# Substitutions in a nanobody against a DUF1722 protein

The target is a bacterial DUF1722 domain-containing protein.

Target sequence: MNDNKKISQKLWAQNKYLVLSKSQKIYKDIRALLKKEDIAPDEVQLLIDQAIKLEENPKEVINSLQHIWGYFKNCAEKNAKEKFLNMIELYKYGKINKKEILIYLLTLLKKYPNKYLEDSNIFKEEEN

Starting nanobody, numbered sequentially along the chain: QVQLQESGGGLVQAGGSLRLSCAASGGTSDILALAWFRQAPGKAREFAAGIIIIFDSIDYEDSVKGRFTISRDNAKNTMYLQMNSLKPEDTAVYYCAAALRFDLDRYRRPSEYDYWGKGTQVTVSS

In silico complex, binder last:
């Protein structure tokens, strides 16, 4: 694997949930780009930047947060799933923001560490 | 529709204690945060203590931390504020408030609360 492919894959791993929370289309476009042998990291970064600029779309946010939840479904206690699903419903109806769900997921990540998620930029918007 | 009613205010000497109660009725299952605010004469209404139901956590304004204890009895739908080591600067009208929405960065603001009690006077004499 050449250095451009390695850099592009790492950049993607750090941003895939952030991108997915913004646009499933751009998520798929980056995945297609990463199948090419001659990819440049600047091409991946350009698409990531385009996704970040998009207005928040609750459907895309929910889909991305549900993918992140997948990392905890086998290790978390039963009431953690019920709480996650309740927070998703509250978000759907404007009772809480995306930030509150991300903070909850960070508490789970502290209890059930996962390096892949720890390096994900979707959580870095919610750091103080 | 949530209705809130405070009780337990009064006159107390500095160093004394009071326990405030806030009885809630109506659609209480949708409450995401409960708080006590206080308003001293000539001042804005300010956050004193809160129960962040959505995170199962408690928060205190710095000037009351260690002296005030907030608690909740779910069976009675009642929130309490135990106020110990009272100082003259604690003199205020105390309000309980309930929020049907929650914002982690803004929940100390009175504008984030949908329902309010009428308030109870606490007066701490020297």
């Amino acid at each position: 694997m050449n250095d451009n492919k390695k850099i592009s894959q790492k950049l993607w791993a750090q941003n895939k949930y952030l991108v997915l929370s913004k646009s499933q289309k751009i998520y798929k476009d980056i995945r297609a780009l990463l199948k090419k042998e001659d990819i440049a990291p600047d091409e991946v970064q350009l698409l990531i930047d385009q996704a970040i600029k998009l207005e928040e779309n609750p459907k895309e946010v929910i889909n991305s947060l549900q993918h992140i939840w997948g990392y905890f479904k086998n290790c978390a206690e039963k009431n953690a799933k019920e709480k996650f699903l309740n927070m998703i419903e509250l978000y759907k109806y404007g009772k809480i923001n995306k930030k509150e769900i991300l903070i909850y997921l960070l508490t789970l990540l502290k209890k059930y560490p996962n390096k892949y998620l720890e390096d994900s930029n979707i959580f870095k918007e919610e750091e103080n | 529709q949530v209705q809130l009613q405070e009780s337990g205010g009064g006159l107390v000497q500095a160093g004394g204690s009071l326990r405030l109660s806030c009885a809630a009725s109506g659609g209480t299952s949708d409450i995401l945060a409960l708080a006590w605010f206080r308003q001293a004469p000539g001042k804005a209404r300010e956050f004193a203590a809160g129960i962040i139901i959505i995170f199962d956590s408690i928060d205190y304004e710095d000037s009351v931390k260690g002296r005030f204890t907030i608690s909740r009895d779910n069976a009675k739908n009642t929130m309490y504020l135990q106020m110990n080591s009272l100082k003259p600067e604690d003199t205020a009208v105390y309000y309980c408030a309930a929020a049907l929405r929650f914002d982690l960065d803004r929940y100390r603001r009175p504008s984030e609360y949908d329902y309010w009690g009428k308030g109870t006077q606490v007066t701490v004499s020297s």

All structures and binding effects here are computed estimates, untested by experiment.

## Round 1: L104E

Does L104E reduce the binder's predicted hold on the target?

Result: Yes, greatly. Leu104, in the binder's CDR3 loop, rests against target Glu100 and hydrogen-bonds to it through the backbone. With glutamate, no reliable pose emerges, perhaps because the two negative charges repel. The starting design remains the template, the best design so far.

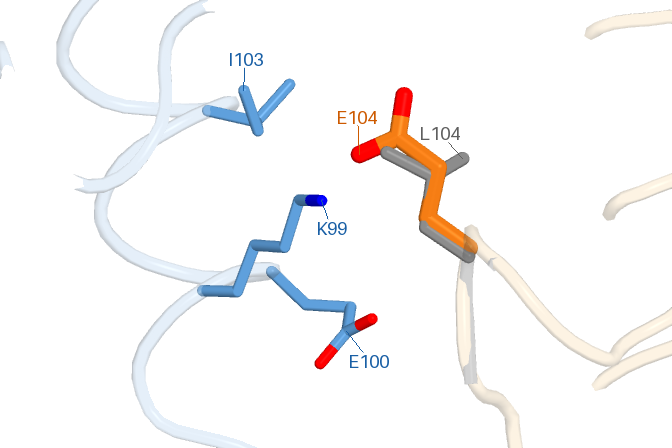
L104E on the earlier pose near target Lys99, Glu100 and Ile103, with the old side chain gray, the new orange and target residues blue. The close-ups each come from a single predicted structure, whose polar contacts are dashed; the text follows the consensus of the predictions, so the two can differ.

## Round 2: F102H

Is the F102H version predicted to bind better than the template?

Result: No, it is poorer. In CDR3, Phe102 lies against target Glu100 and shares a backbone hydrogen bond with target Lys95. The smaller, more polar histidine accompanies a different pose, meeting target Gln9 and Leu34.

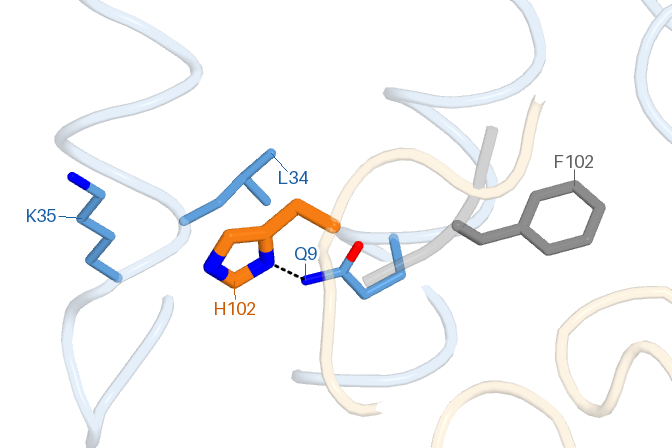
F102H in the new pose, with target Gln9, Leu34 and Lys35.

## Round 3: F102L

With F102L, is modeled binding tightened or loosened?

Result: Loosened, sharply. Leucine is hydrophobic but lacks the flat ring that meets target Glu100, and the binder's placement becomes uncertain. Greasiness alone seems insufficient here.

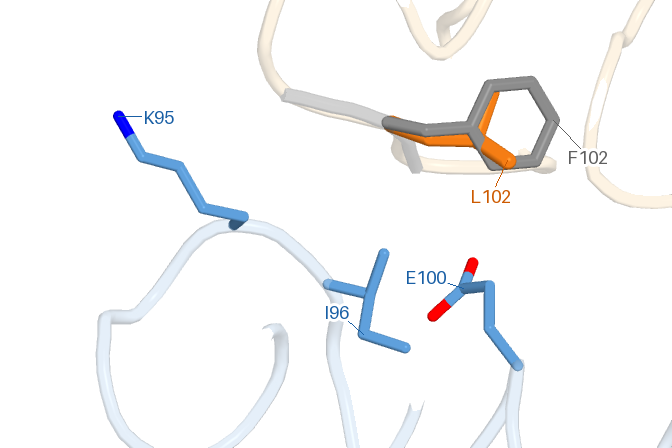
F102L beside target Lys95, Ile96 and Glu100.

## Round 4: I54L and L104V

Is the binder expected to bind better with I54L and L104V?

Result: Yes, better, and this becomes the template. In CDR2, Leu54 keeps the backbone hydrogen bond to target Lys83 and the contact with Met87, while trading Ile96 for Glu100. Val104 retains both interactions with target Glu100 and adds contact with Lys99 and Ile103. Compact valine may fit this helix more snugly, though this round cannot separate the substitutions.

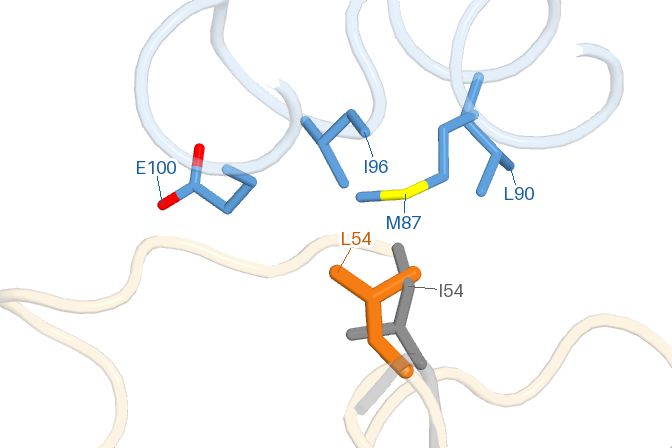
I54L among target Met87, Leu90, Ile96 and Glu100.

## Round 5: F102I

Where does F102I land relative to the template in predicted binding?

Result: Far below it. Isoleucine preserves the backbone bond to target Lys95 but loses the contact with Glu100, and binder Asp103 loses its hydrogen bond to target Asn97. The ring may help position its neighbor.

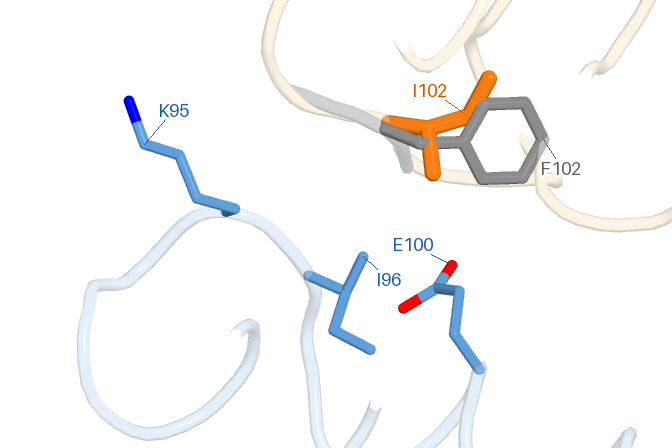
F102I beside target Lys95, Ile96 and Glu100.

## Round 6: F102Y

Say we introduce F102Y: is the prediction a gain, a loss or no real change?

Result: No real change, so Phe102 stays. Tyrosine keeps the interactions with target Lys95 and Glu100. Elsewhere, binder Phe55 gains contact with target Tyr104, while binder Val104 no longer nestles against Glu100. A six-membered aromatic ring appears to be what this position needs.

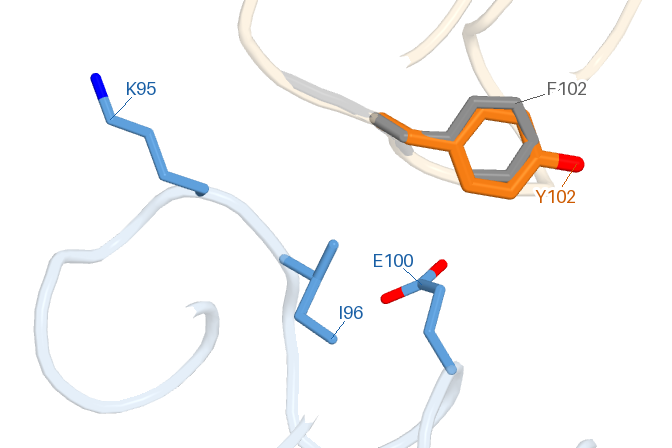
F102Y beside target Lys95, Ile96 and Glu100.

## Round 7: L54I

Does L54I weaken the binder's computed grip?

Result: No, it is about the same, and Leu54 stays. Isoleucine again touches target Ile96 instead of Glu100. Binder Asp56 gains a salt bridge to target Lys83, while binder Phe55 loses contact with Met87. Since this reversal costs little, L104V probably supplied the gain in round 4.

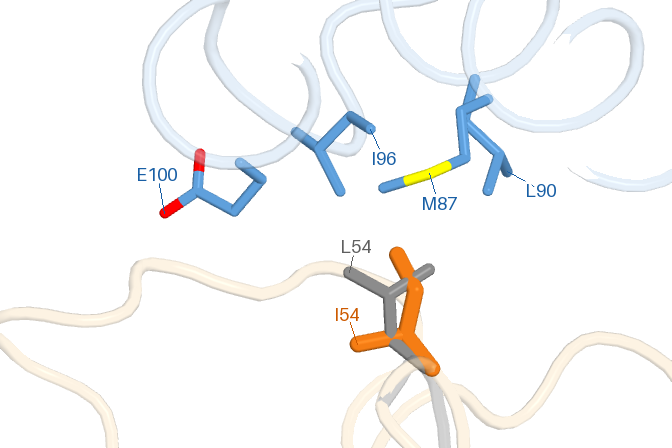
L54I among target Met87, Leu90, Ile96 and Glu100.

## Round 8: L100F and D103I

Do L100F and D103I make a better predicted binder than the template?

Result: No, a much poorer one, without a dependable pose. In CDR3, Leu100 only grazes target Lys95, while Asp103 hydrogen-bonds to target Asn97 despite the like charge of nearby Glu100. Isoleucine cannot make that side-chain bond, but the bulkier Phe100 could also be responsible.

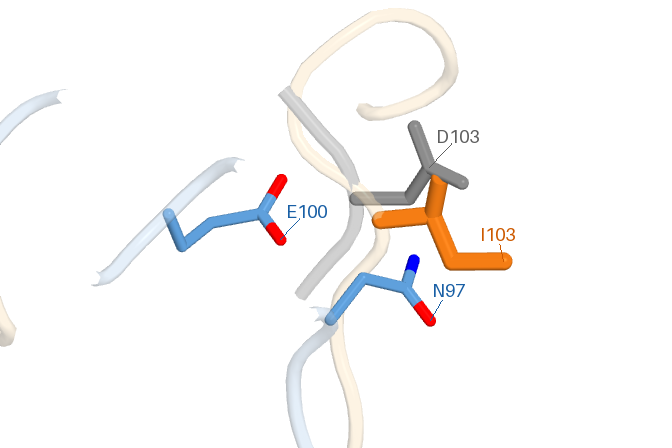
D103I on the earlier pose, near target Asn97 and Glu100.

## Round 9: L54V and R101G

Do L54V and R101G tighten or loosen modeled binding?

Result: They loosen it greatly. Leu54 normally meets target Met87, and Arg101 in CDR3 leans on target Lys95. The variant sits differently, with Val54 against the target's N-terminal residues and Gly101 backbone-bonded to target Lys35. Either shortened side chain might undermine the original fit.

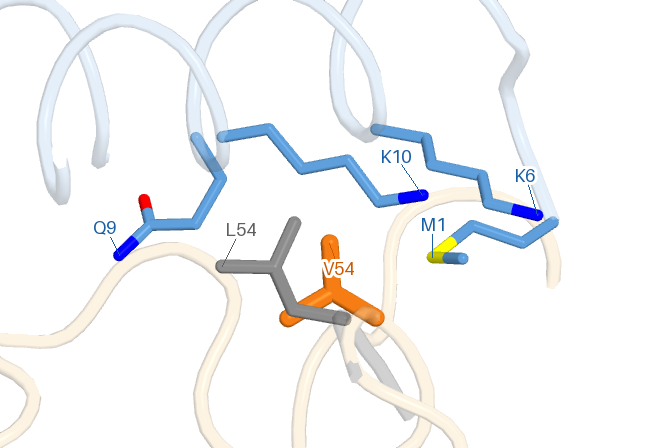
L54V in the new pose, with target Met1, Lys6, Gln9 and Lys10.

## Round 10: L100Y and D103E

Should we expect better binding with L100Y and D103E?

Result: No, far worse, with no trustworthy pose. Glutamate keeps the charge of Asp103, but its extra length may spoil the bond to target Asn97. Position 100 of the binder again receives a large ring, so the cause remains ambiguous.

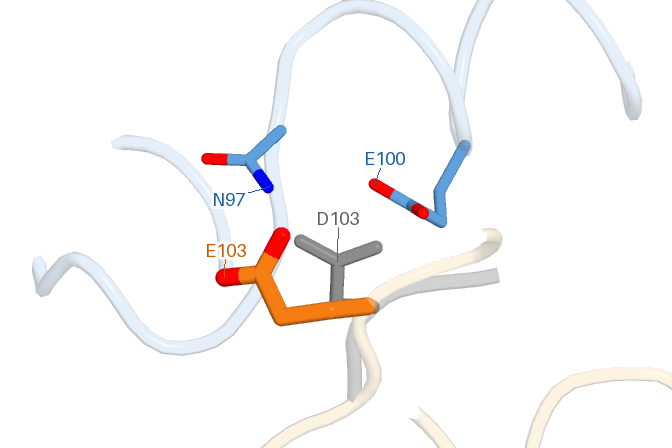
D103E on the earlier pose, near target Asn97 and Glu100.

## Round 11: L32F and V104D

Where do predictions place L32F with V104D relative to the template?

Result: Far below it, and the pose is unresolved. Leu32 in CDR1 touches target Leu90, where phenylalanine may be too bulky. Asp104 would put an acid beside target Glu100, echoing round 1, although either substitution could contribute.

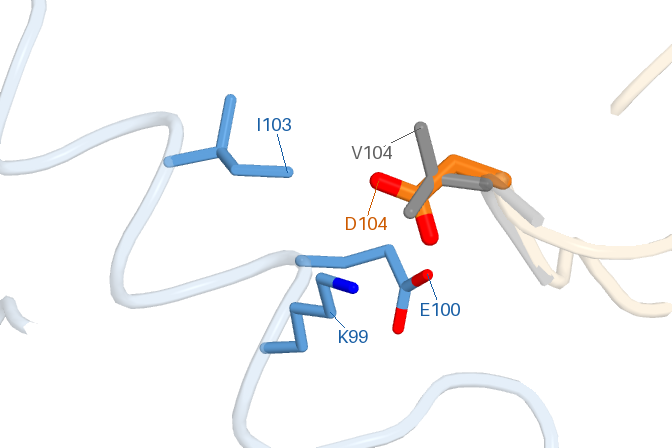
V104D on the earlier pose, near target Lys99, Glu100 and Ile103.

## Round 12: D103Y

Suppose we make D103Y: gain, loss or no real change in computed binding?

Result: Loss. The pose shifts, and Tyr103 leaves target Asn97 for Lys59, Glu60 and Asn63, hydrogen-bonding to Glu60. Aspartate's short polar side chain seems worth keeping, even near a like charge.

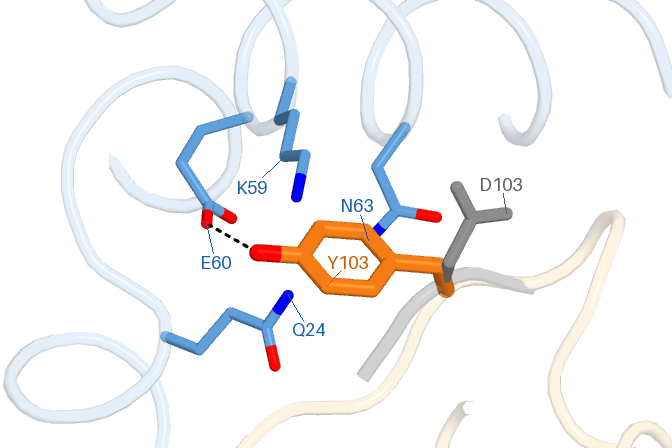
D103Y in the new pose, with target Gln24, Lys59, Glu60 and Asn63.

## Round 13: E112S

Does E112S reduce the predicted hold on the target?

Result: No, the hold becomes much firmer, and this is the new template. Neither glutamate nor serine at this CDR3 position touches the target consistently, so contacts do not explain the gain. An effect on loop shape or overall charge is possible.

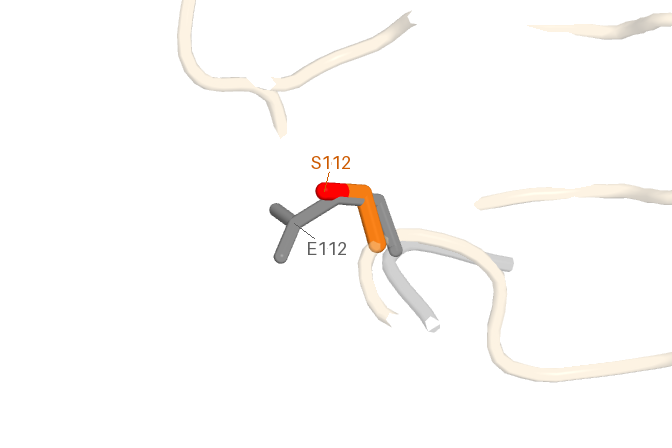
E112S, with no target residue close enough to draw.

## Round 14: R101P and S112E

Is the version with R101P and S112E a better binder in the prediction?

Result: No, it is much poorer and finds no convincing pose. Restoring Glu112 undoes the last gain, but earlier templates tolerated that residue, which implicates Pro101 too. Proline removes the long side chain lying against target Lys95 and may distort the loop.

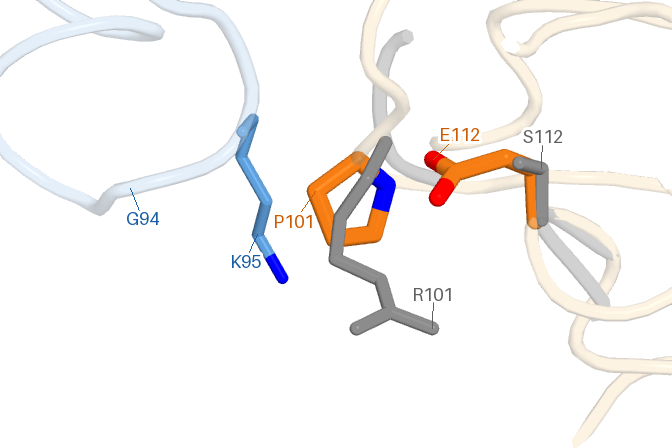
R101P and S112E on the earlier pose, with target Gly94 and Lys95.

## Round 15: F55I

With F55I, is binding expected to tighten or loosen?

Result: To loosen. Phe55 in CDR2 spans target Met87, Glu100 and Ile103, whereas isoleucine merely brushes Lys83. Binder Leu54 also loses contact with target Glu100. The broad ring probably covers a surface that isoleucine cannot.

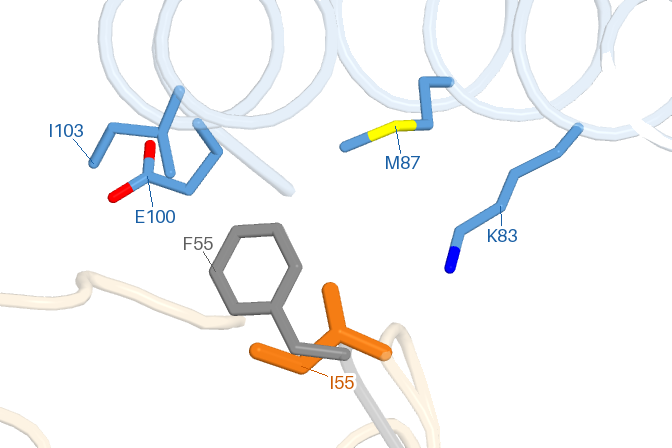
F55I among target Lys83, Met87, Glu100 and Ile103.

## Round 16: R101S and R106G

Does modeled binding improve with R101S and R106G?

Result: No, it is far worse. The pose shifts, leaving Ser101 away from target Lys95 and just grazing Gln9. Binder Leu32 loses target Leu90, and binder Asp103 loses target Asn97. Position 106 in CDR3 makes no lasting contact before or after, but removing its arginine could still matter through charge or flexibility.

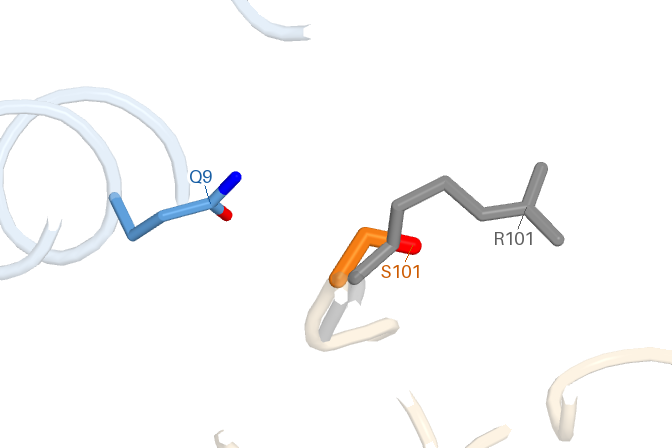
R101S in the new pose, near target Gln9.

## Round 17: R101Y and D105S

Where does the variant with R101Y and D105S land in predicted binding?

Result: Far below the template, with no credible pose. Tyrosine replaces the flexible arginine against target Lys95, while serine gives up the salt bridge between CDR3's Asp105 and target Lys99. Their separate costs are unknown.

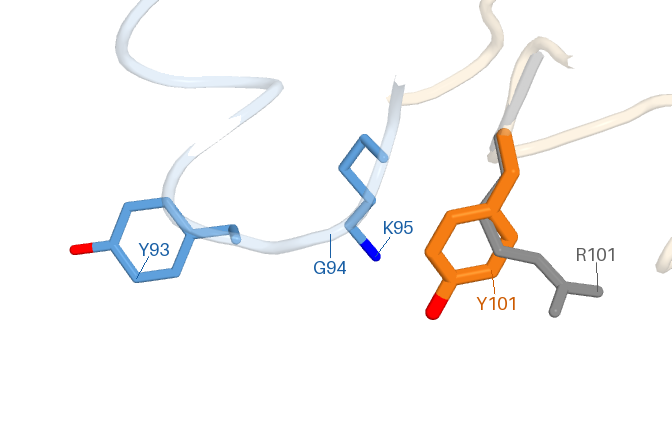
R101Y on the earlier pose, near target Tyr93, Gly94 and Lys95.

## What this target wants

The best design, from round 13, carries I54L, L104V and E112S. It is predicted to bind far better than the start, with a confidently modeled interface.

Final sequence: QVQLQESGGGLVQAGGSLRLSCAASGGTSDILALAWFRQAPGKAREFAAGIIILFDSIDYEDSVKGRFTISRDNAKNTMYLQMNSLKPEDTAVYYCAAALRFDVDRYRRPSSYDYWGKGTQVTVSS

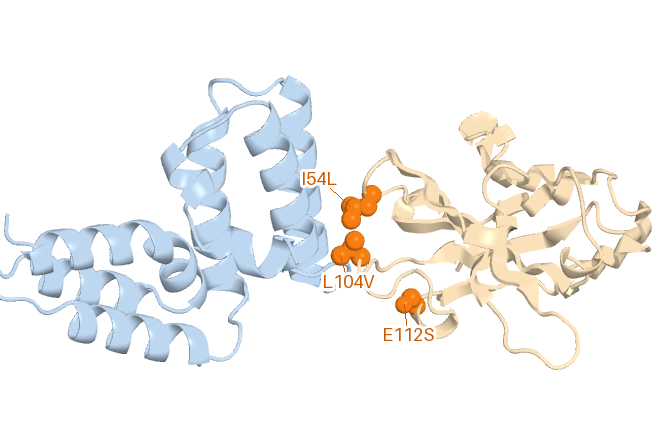
The final complex, target pale blue and binder pale orange, with side chains that differ from the start as orange spheres.

The predictions favor hydrophobic binder residues against the target's helices: Leu32 at Leu90, leucine or isoleucine at position 54 against Met87, Phe55 across Met87 and Ile103, and Val104 beside Lys99, Glu100 and Ile103. Binder position 102 does best with phenylalanine or tyrosine against target Glu100, its backbone bonded to Lys95.

They also favor keeping binder Asp103 for target Asn97, along with Arg101 for Lys95 and Asp105 for Lys99, although the last two were changed only in combinations. Serine is preferred to glutamate at binder position 112, for reasons the contacts leave open.

By the same predictions, avoid acids at binder position 104, aliphatic residues or histidine at 102, isoleucine at 55, and proline at 101.